# Nanobody mutations against a Myceligenerans phosphopantetheine binding protein

Target, the Myceligenerans phosphopantetheine binding protein or one domain of it: MKAEKDERVDPGTMSAAIGETMGEVLGVAALGADEDFFARGGDSLRALEMVSRLGSHPAVPLARSSEAQSRLVESVFVDGTPAGLATVLTEFENH

Starting nanobody: QVQLVESGGGLVQAGASLRLSCAASGSAFSDNVLVVGWYRQAPGKQRELVAAIAPSRNKTNYADSVKGRFTISRDRAKNMVYLQMNSLKPEDTAVYYCNFVYSEGGELGLSWGQGTQVTVSS

Backbone model:
Amino acid sequence: MKAEKDERVDPGTMSAAIGETMGEVLGVAALGADEDFFARGGDSLRALEMVSRLGSHPAVPLARSSEAQSRLVESVFVDGTPAGLATVLTEFENH
Amino acid sequence: QVQLVESGGGLVQAGASLRLSCAASGSAFSDNVLVVGWYRQAPGKQRELVAAIAPSRNKTNYADSVKGRFTISRDRAKNMVYLQMNSLKPEDTAVYYCNFVYSEGGELGLSWGQGTQVTVSS
């Protein structure tokens, strides 16, 4: 029976934290995994604030580096869902 | 700092085409740009993102209202970004702004142009 997990690479936990952070920045409820940040009223300034908050979020340690921050900014404009950003972070770490 | 100047707006008939240009200059030039977006703002409405390009990801995105009609593109050598607008409708009437998101010295920044008016008559 497999007993251990690496909490830092759990995409579902990251997706939920990202959606919560997006909702906080937009002043709405947490975004679901497939809800787009810009479709819900996001703009460039709010996107930068959201990505900055992820860099200090305990459930999203993969977002801390300046390289991850830049990658998140690039990604949110072209695939701005919580699931999409979680996938981007997981793929970024594989290097 | 990145300085942006839009051009190419004007008054056209429904169904016409226009090409907007955004000229970028300044210290955080072509290699520091993470995202270019075109926004528009109609009178009494909120500014909305209509097109974006992330050059390092070689990806674009469009608002549903402009998909298939608008195309964002970039000429990296000239540090220009374009918005080709085809099949224009009266609903496209707005001031159009380009916006650069860039990284300079490890910090993220934003720049906006002054905007260019597009008016589409029926």

The site is mostly helical. On the target, Phe38, Leu48, Val73, Phe77 and Val78 offer hydrophobic surface, while Asp43, Ser44, Ser70 and Glu74 supply polar groups. The nanobody meets it with all three CDR loops and with framework residues Tyr39 and Leu49. Numbering is sequential along each chain, not an antibody scheme.

None of these binders has been made or assayed; all structures and binding effects are predictions. Every mutation is in the binder, and each mutant is built from and compared with the working design, the best so far.

## Leu110→Ile

Leu110 in CDR3 rests against target Ser44, Leu45 and Leu48. Isoleucine is predicted to be neutral and is not kept. It touches the same residues, suggesting that either shape fits, although binder Tyr39 loses a hydrogen bond to Ser44.

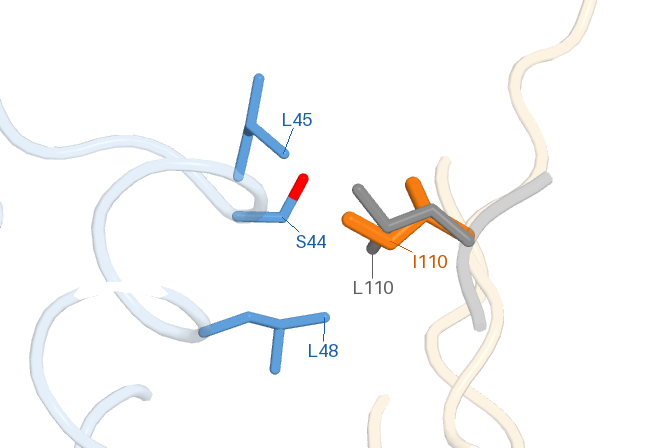
Leu110→Ile, with the old side chain gray, the new one orange, and target Ser44, Leu45 and Leu48 blue. The close-ups each come from a single predicted structure, whose polar contacts are dashed; some don't hold up in repeat predictions, and the text doesn't count them.

## Ser56→Gly, Lys59→Glu, Leu110→Lys

In CDR2, Ser56 hydrogen-bonds to target Glu74 and Lys59 touches target Val78; Leu110 covers the target's Ser44 helix. This mutant is far less likely to bind, by the model, and cannot be placed reliably. Removing the serine hydroxyl or altering the charges could each be responsible.

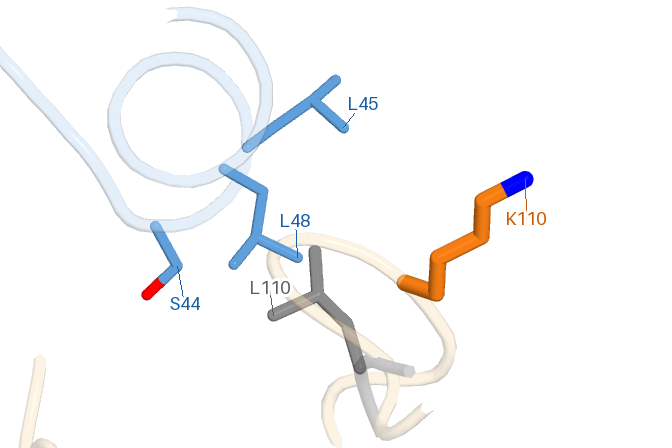
Leu110→Lys overlaid on the working design's pose, beside target Ser44, Leu45 and Leu48.

## Leu110→Pro

Proline replaces the leucine lying against target Ser44, Leu45 and Leu48. Predicted affinity falls sharply. Pro110 makes no consistent contact, and binder Tyr39 loses its hold on target Asp43 and the Ser44 backbone. Proline's restricted backbone may disturb the surrounding interface.

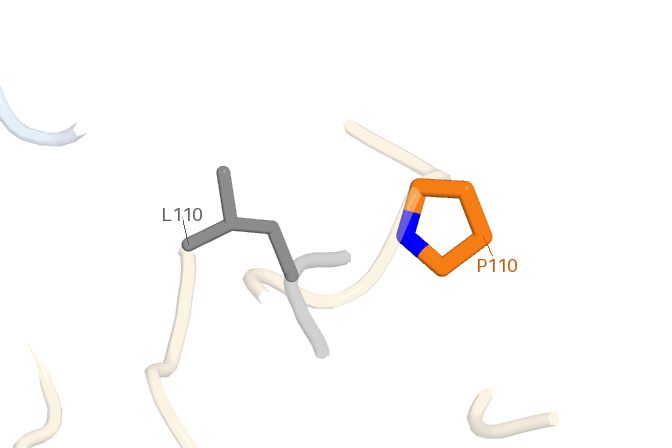
Leu110→Pro, with the old binder overlaid on the new pose and no target residue near enough to draw.

## Ala52→Lys, Ala54→Leu, Arg57→His

These CDR2 residues touch target Phe77 (Ala52), Glu74 and Val78 (Ala54), and Arg71 and Glu74 (Arg57). The combination is predicted to be strongly deleterious. No dependable complex emerges; a long, charged lysine may fit poorly against Phe77, though its effect is not isolated.

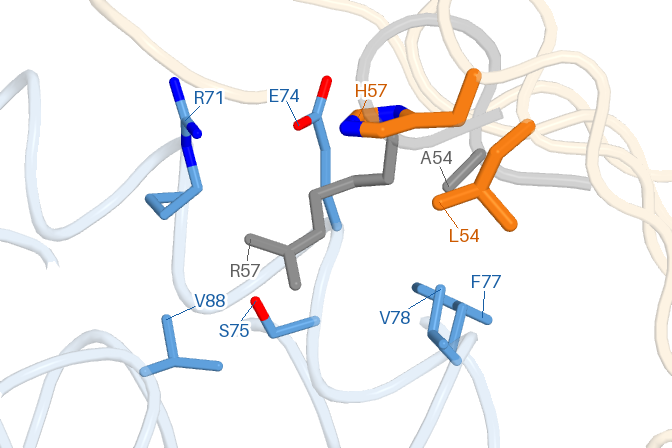
Arg57→His and Ala54→Leu near target Arg71, Glu74, Phe77 and Val78.

## Leu34→Lys, Val35→Tyr, Thr60→Met, Asn99→Ser

In CDR1, Leu34 touches target Ser70, Val73 and Glu74, and Val35 touches Val73 and Phe77. CDR2's Thr60 grazes target Val78, while CDR3's Asn99 hydrogen-bonds to target Ser44. The mutant is predicted to bind much worse. Its placement is uncertain, but added charge and bulk may disrupt CDR1's hydrophobic fit.

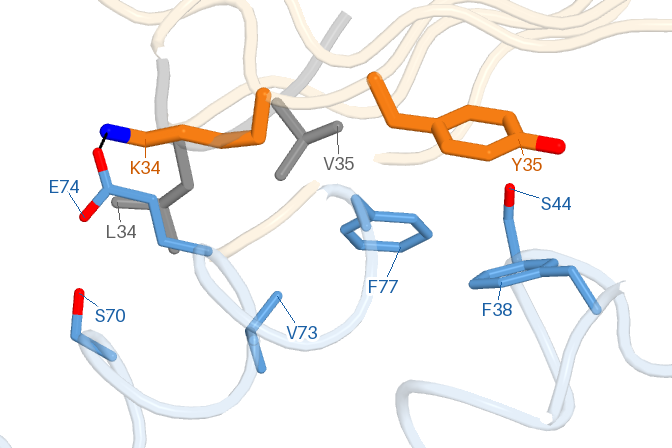
Val35→Tyr and Leu34→Lys near target Ser70, Val73, Glu74 and Phe77.

## Leu34→Met, Arg57→Phe, Leu110→Asn

Leu34 lies along the target's Val73 helix, Arg57 beside its like-charged Arg71, and Leu110 on its Ser44 helix. Predicted affinity drops steeply. Met34 keeps the leucine's contacts and Phe57 adds target Ser75 and Val78, but Asn110 only skims the surface. Lost packing at 110, with no hydrogen bond in return, is a plausible cause.

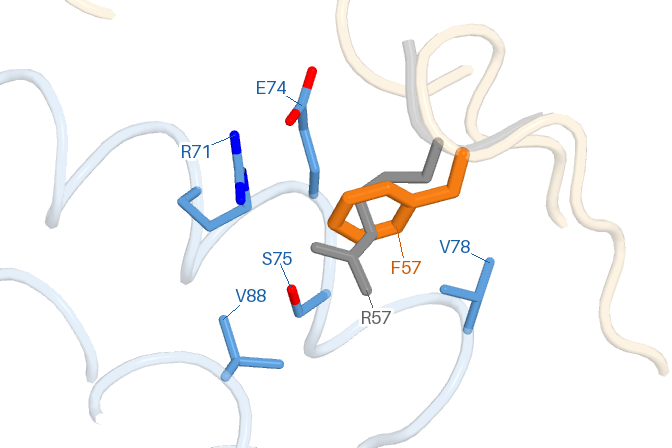
Arg57→Phe among target Arg71, Glu74, Ser75 and Val78.

## Val101→Arg

Val101 in CDR3 sits against target Leu48 and Phe77. With arginine, the nanobody is predicted to bind far more weakly. No reliable bound arrangement is found, probably because this hydrophobic spot cannot accommodate a long, charged side chain.

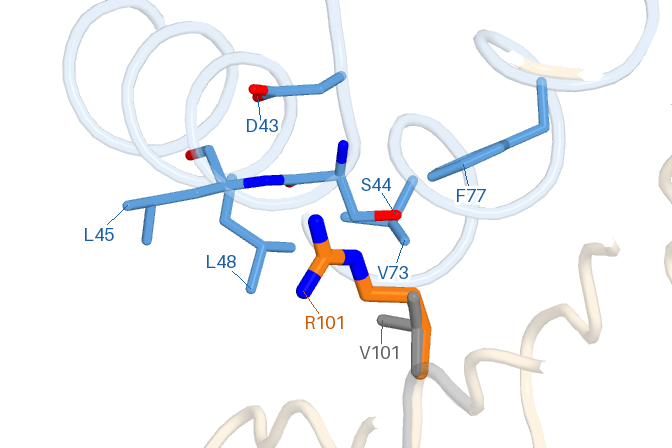
Val101→Arg overlaid on the working design's pose, near target Ser44, Leu48, Val73 and Phe77.

## Leu34→Pro

Leu34 spans target Ser70, Val73 and Glu74. Proline is predicted to be deleterious. It retains only Glu74, and neighbouring binder Val35 trades Val73 for Glu74. The short ring probably covers the helix less well and may reshape CDR1.

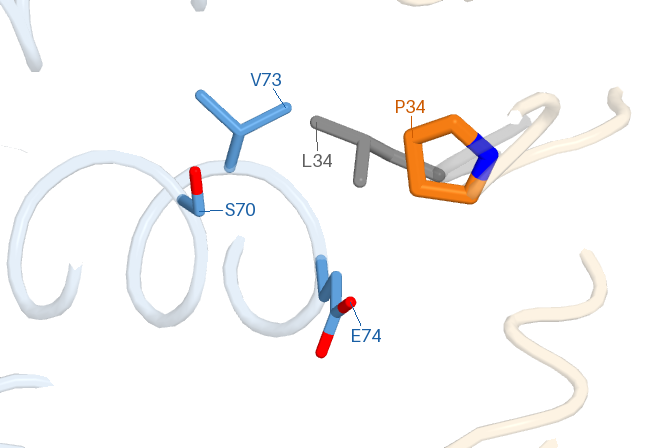
Leu34→Pro beside target Ser70, Val73 and Glu74.

## Asn32→Arg, Ala54→Val, Leu110→Asp

Asn32 in CDR1 has no regular partner, Ala54 touches target Glu74 and Val78, and Leu110 covers the Ser44 helix. Predicted affinity rises, and this mutant replaces the starting sequence as the working design.

Arg32 forms a salt bridge with target Glu74, and Val54 keeps alanine's contacts with a larger side chain. Asp110 hydrogen-bonds to target Ser44 while still touching Leu48. A carboxylate often suits the start of a helix, which may explain why it can replace leucine here. Any of the three mutations could carry the gain.

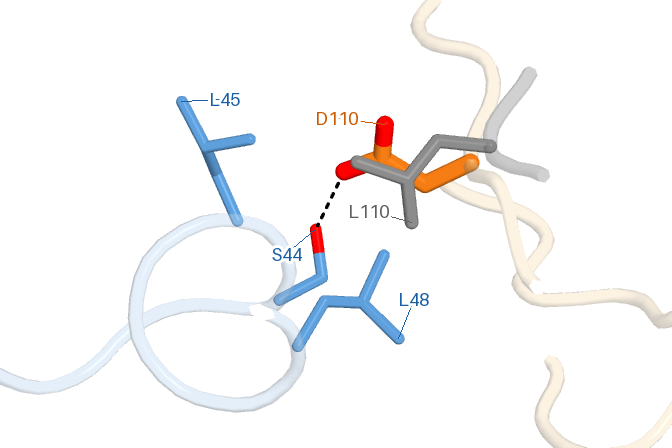
Leu110→Asp beside target Ser44, Leu45 and Leu48.

## Asn61→Glu, Leu108→Glu, Asp110→Asn

CDR2's Asn61 hydrogen-bonds to the target's Phe77 backbone, CDR3's Leu108 touches target Leu48, Gln69 and Val73, and Asp110 bonds to Ser44. By the model, binding becomes much less likely. The complex is unresolved, but glutamate cannot donate a hydrogen bond as asparagine can, and probably suits Leu108's largely hydrophobic surroundings poorly.

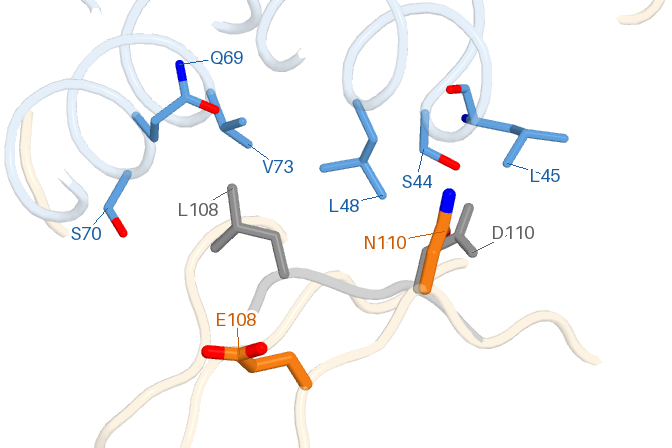
Leu108→Glu and Asp110→Asn overlaid on the working design's pose, near target Ser44, Leu48, Gln69 and Val73.

## Asn99→His, Val101→Ile, Gly106→Asn

Within CDR3, Asn99 bonds to target Ser44, Val101 touches target Phe77, and Gly106 brushes target Ser66. The mutant is predicted to bind worse. His99 keeps the bond, Ile101 adds target Leu48 and Val73, and Asn106 stays peripheral. However, binder Asp110 loses Ser44, so the larger side chains may be displacing a useful neighbour.

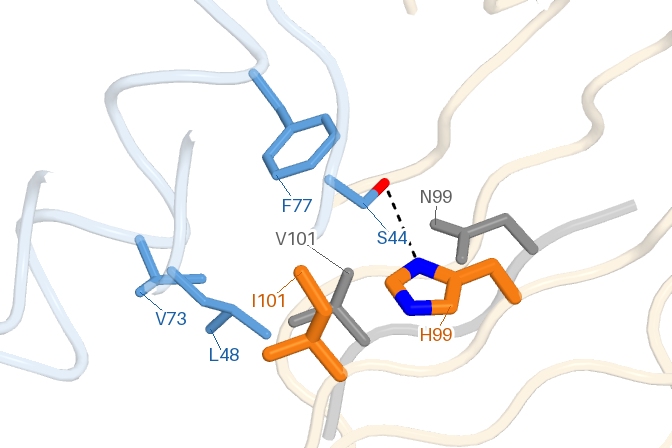
Val101→Ile and Asn99→His near target Ser44, Leu48, Val73 and Phe77.

## Arg57→Phe, Asn99→Arg, Gly109→Leu, Asp110→Tyr

Arg57 now touches target Arg71 and bonds to Ser75. Asn99 and Asp110 bond to target Ser44, and Gly109 grazes target Leu48. Together the mutations are predicted to be severely deleterious. Without a trustworthy structure, crowding around Ser44 is only a possible explanation.

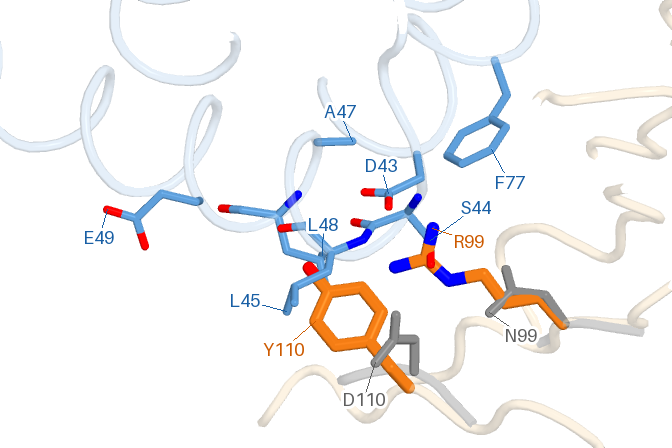
Asp110→Tyr and Asn99→Arg overlaid on the working design's pose, near target Asp43, Ser44, Leu45 and Leu48.

## Leu34→Asn, Val35→Tyr, Lys59→Met, Gly109→Ile

Leu34 touches target Ser70 and Glu74, while Val35, Lys59 and, faintly, Gly109 meet target Phe77, Val78 and Leu48 respectively. Predicted binding is far weaker, with no clear placement. Both mutants containing Tyr35 fare badly, hinting at limited room beside Phe77, though neither isolates it.

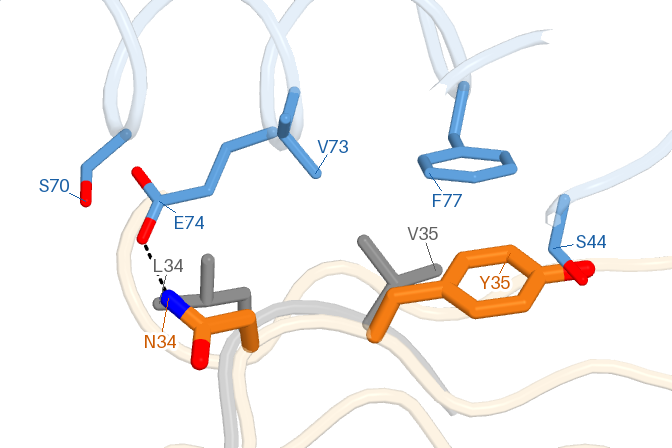
Leu34→Asn and Val35→Tyr near target Ser70, Val73, Glu74 and Phe77.

## Val54→Ser, Asn61→Asp, Asp110→Glu

Val54 contacts target Glu74 and Val78, Asn61 bonds to the Phe77 backbone, and Asp110 to Ser44. Predicted affinity falls a long way, and the binding geometry is undetermined. Modest as they look, these mutations could cost hydrophobic contact at 54, a hydrogen-bond donor at 61 and carboxylate positioning at 110.

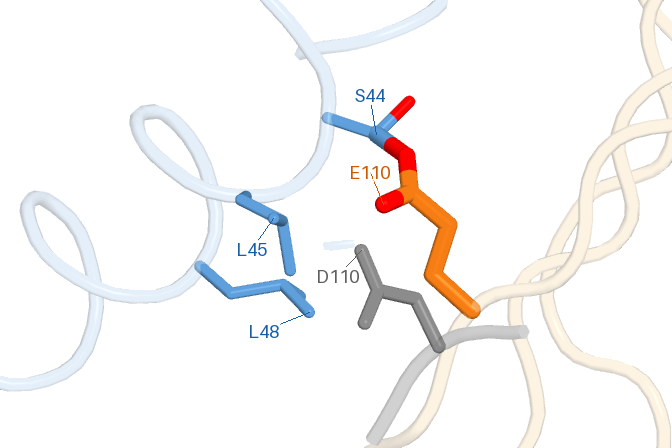
Asp110→Glu beside target Ser44, Leu45 and Leu48.

## Arg57→Leu

Arg57 hydrogen-bonds to target Ser75 and lies against positively charged Arg71. The leucine mutant is predicted to bind more tightly and becomes the working design. Leu57 gives up those contacts and leans on target Glu74. Relief of charge repulsion probably outweighs the lost hydrogen bond. Earlier replacements of Arg57 come with other mutations that could mask such a benefit.

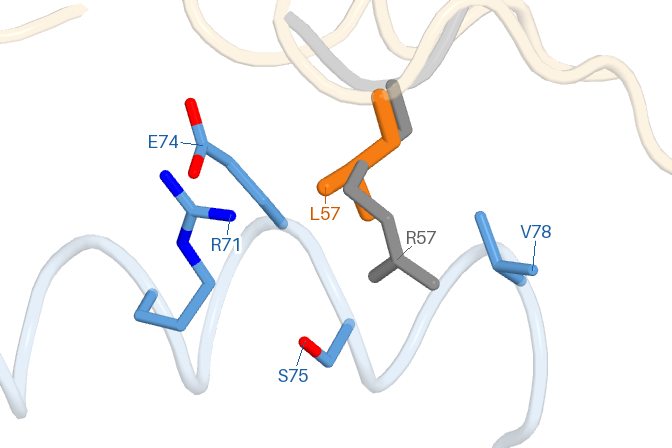
Arg57→Leu among target Arg71, Glu74, Ser75 and Val78.

## Leu108→Val

Leu108 now reaches target Leu48, Gln69, Ser70 and Val73. Valine makes the design far less likely to bind, by the model. It touches only Val73, while binder Val101 loses target Phe77 and Asp110 loses a bond to the target's Leu45 backbone. Reach at 108 appears to help seat the rest of CDR3.

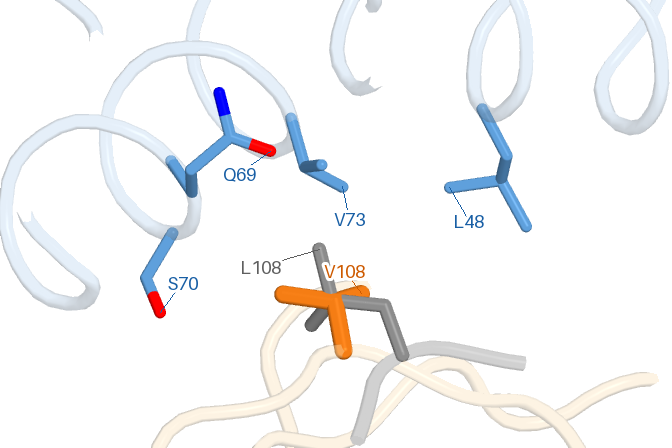
Leu108→Val near target Leu48, Gln69, Ser70 and Val73.

## Ala28→Phe, Ser30→Gly, Val36→Met, Leu108→Tyr

The three CDR1 residues have no persistent target contact, whereas Leu108 lies among target Leu48, Gln69, Ser70 and Val73. The set is predicted to be beneficial and is carried forward.

Tyr108 preserves leucine's contacts and adds a hydrogen bond to the Ser70 backbone. Binder Val101 regains target Leu48, although Leu34 loses Ser70 and Glu74. Tyrosine's combination of ring and hydroxyl offers a plausible explanation, but the new CDR1 residues, still without stable contacts, could contribute through loop shape.

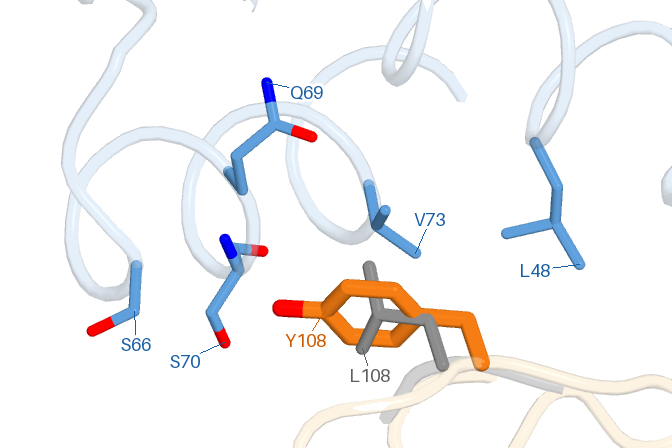
Leu108→Tyr among target Leu48, Ser66, Gln69, Ser70 and Val73.

## The resulting design

Best design overall: QVQLVESGGGLVQAGASLRLSCAASGSFFGDRVLVMGWYRQAPGKQRELVAAIVPSLNKTNYADSVKGRFTISRDRAKNMVYLQMNSLKPEDTAVYYCNFVYSEGGEYGDSWGQGTQVTVSS

It carries Ala28→Phe, Ser30→Gly, Asn32→Arg, Val36→Met, Ala54→Val, Arg57→Leu, Leu108→Tyr and Leu110→Asp. It is predicted to bind far better than the starting nanobody, with a confidently modelled interface. The Arg32 salt bridge is not among its contacts, so that interaction's value remains uncertain.

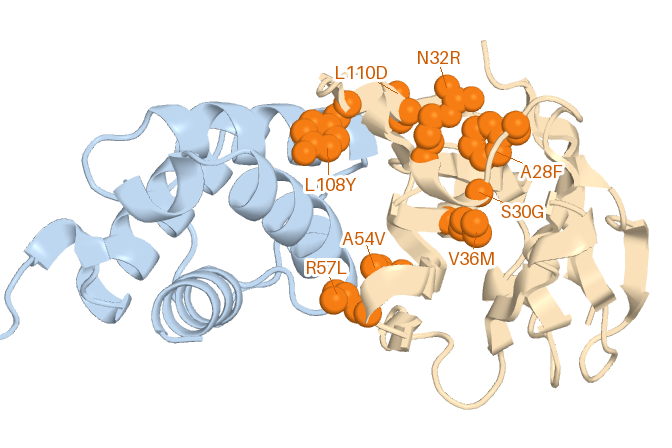
The final complex, with the target pale blue, the binder pale orange and mutated side chains as orange spheres.

## What the target wants from a binder

The predictions favor a hydrophobic centre of compact side chains: binder Val35, Ala52 and Val101 around target Phe77, flanked by Leu34 on target Val73 and Val54 on target Val78. In the framework, Leu49 covers target Phe38 and Tyr39 meets Asp43 and Ser44. Binder position 108 does best with enough uncharged bulk to span target Leu48 and Ser70, as leucine or tyrosine provides. At 57, near target Arg71, leucine is preferred to arginine.

Around that centre, the predictions favor short polar side chains: binder Ser56 to target Glu74, Asn61 to the Phe77 backbone, and Asn99 and Asp110 to Ser44. Position 110 also accepts leucine or isoleucine, so either packing or a well-placed hydrogen bond seems to serve.

Single mutations argue against proline at 34 or 110, arginine at 101 and valine at 108. With less certainty, because they appear only in combinations, the predictions also disfavor tyrosine at 35, lysine at 52, acidic residues at 61 or 108, and larger side chains crowding target Ser44.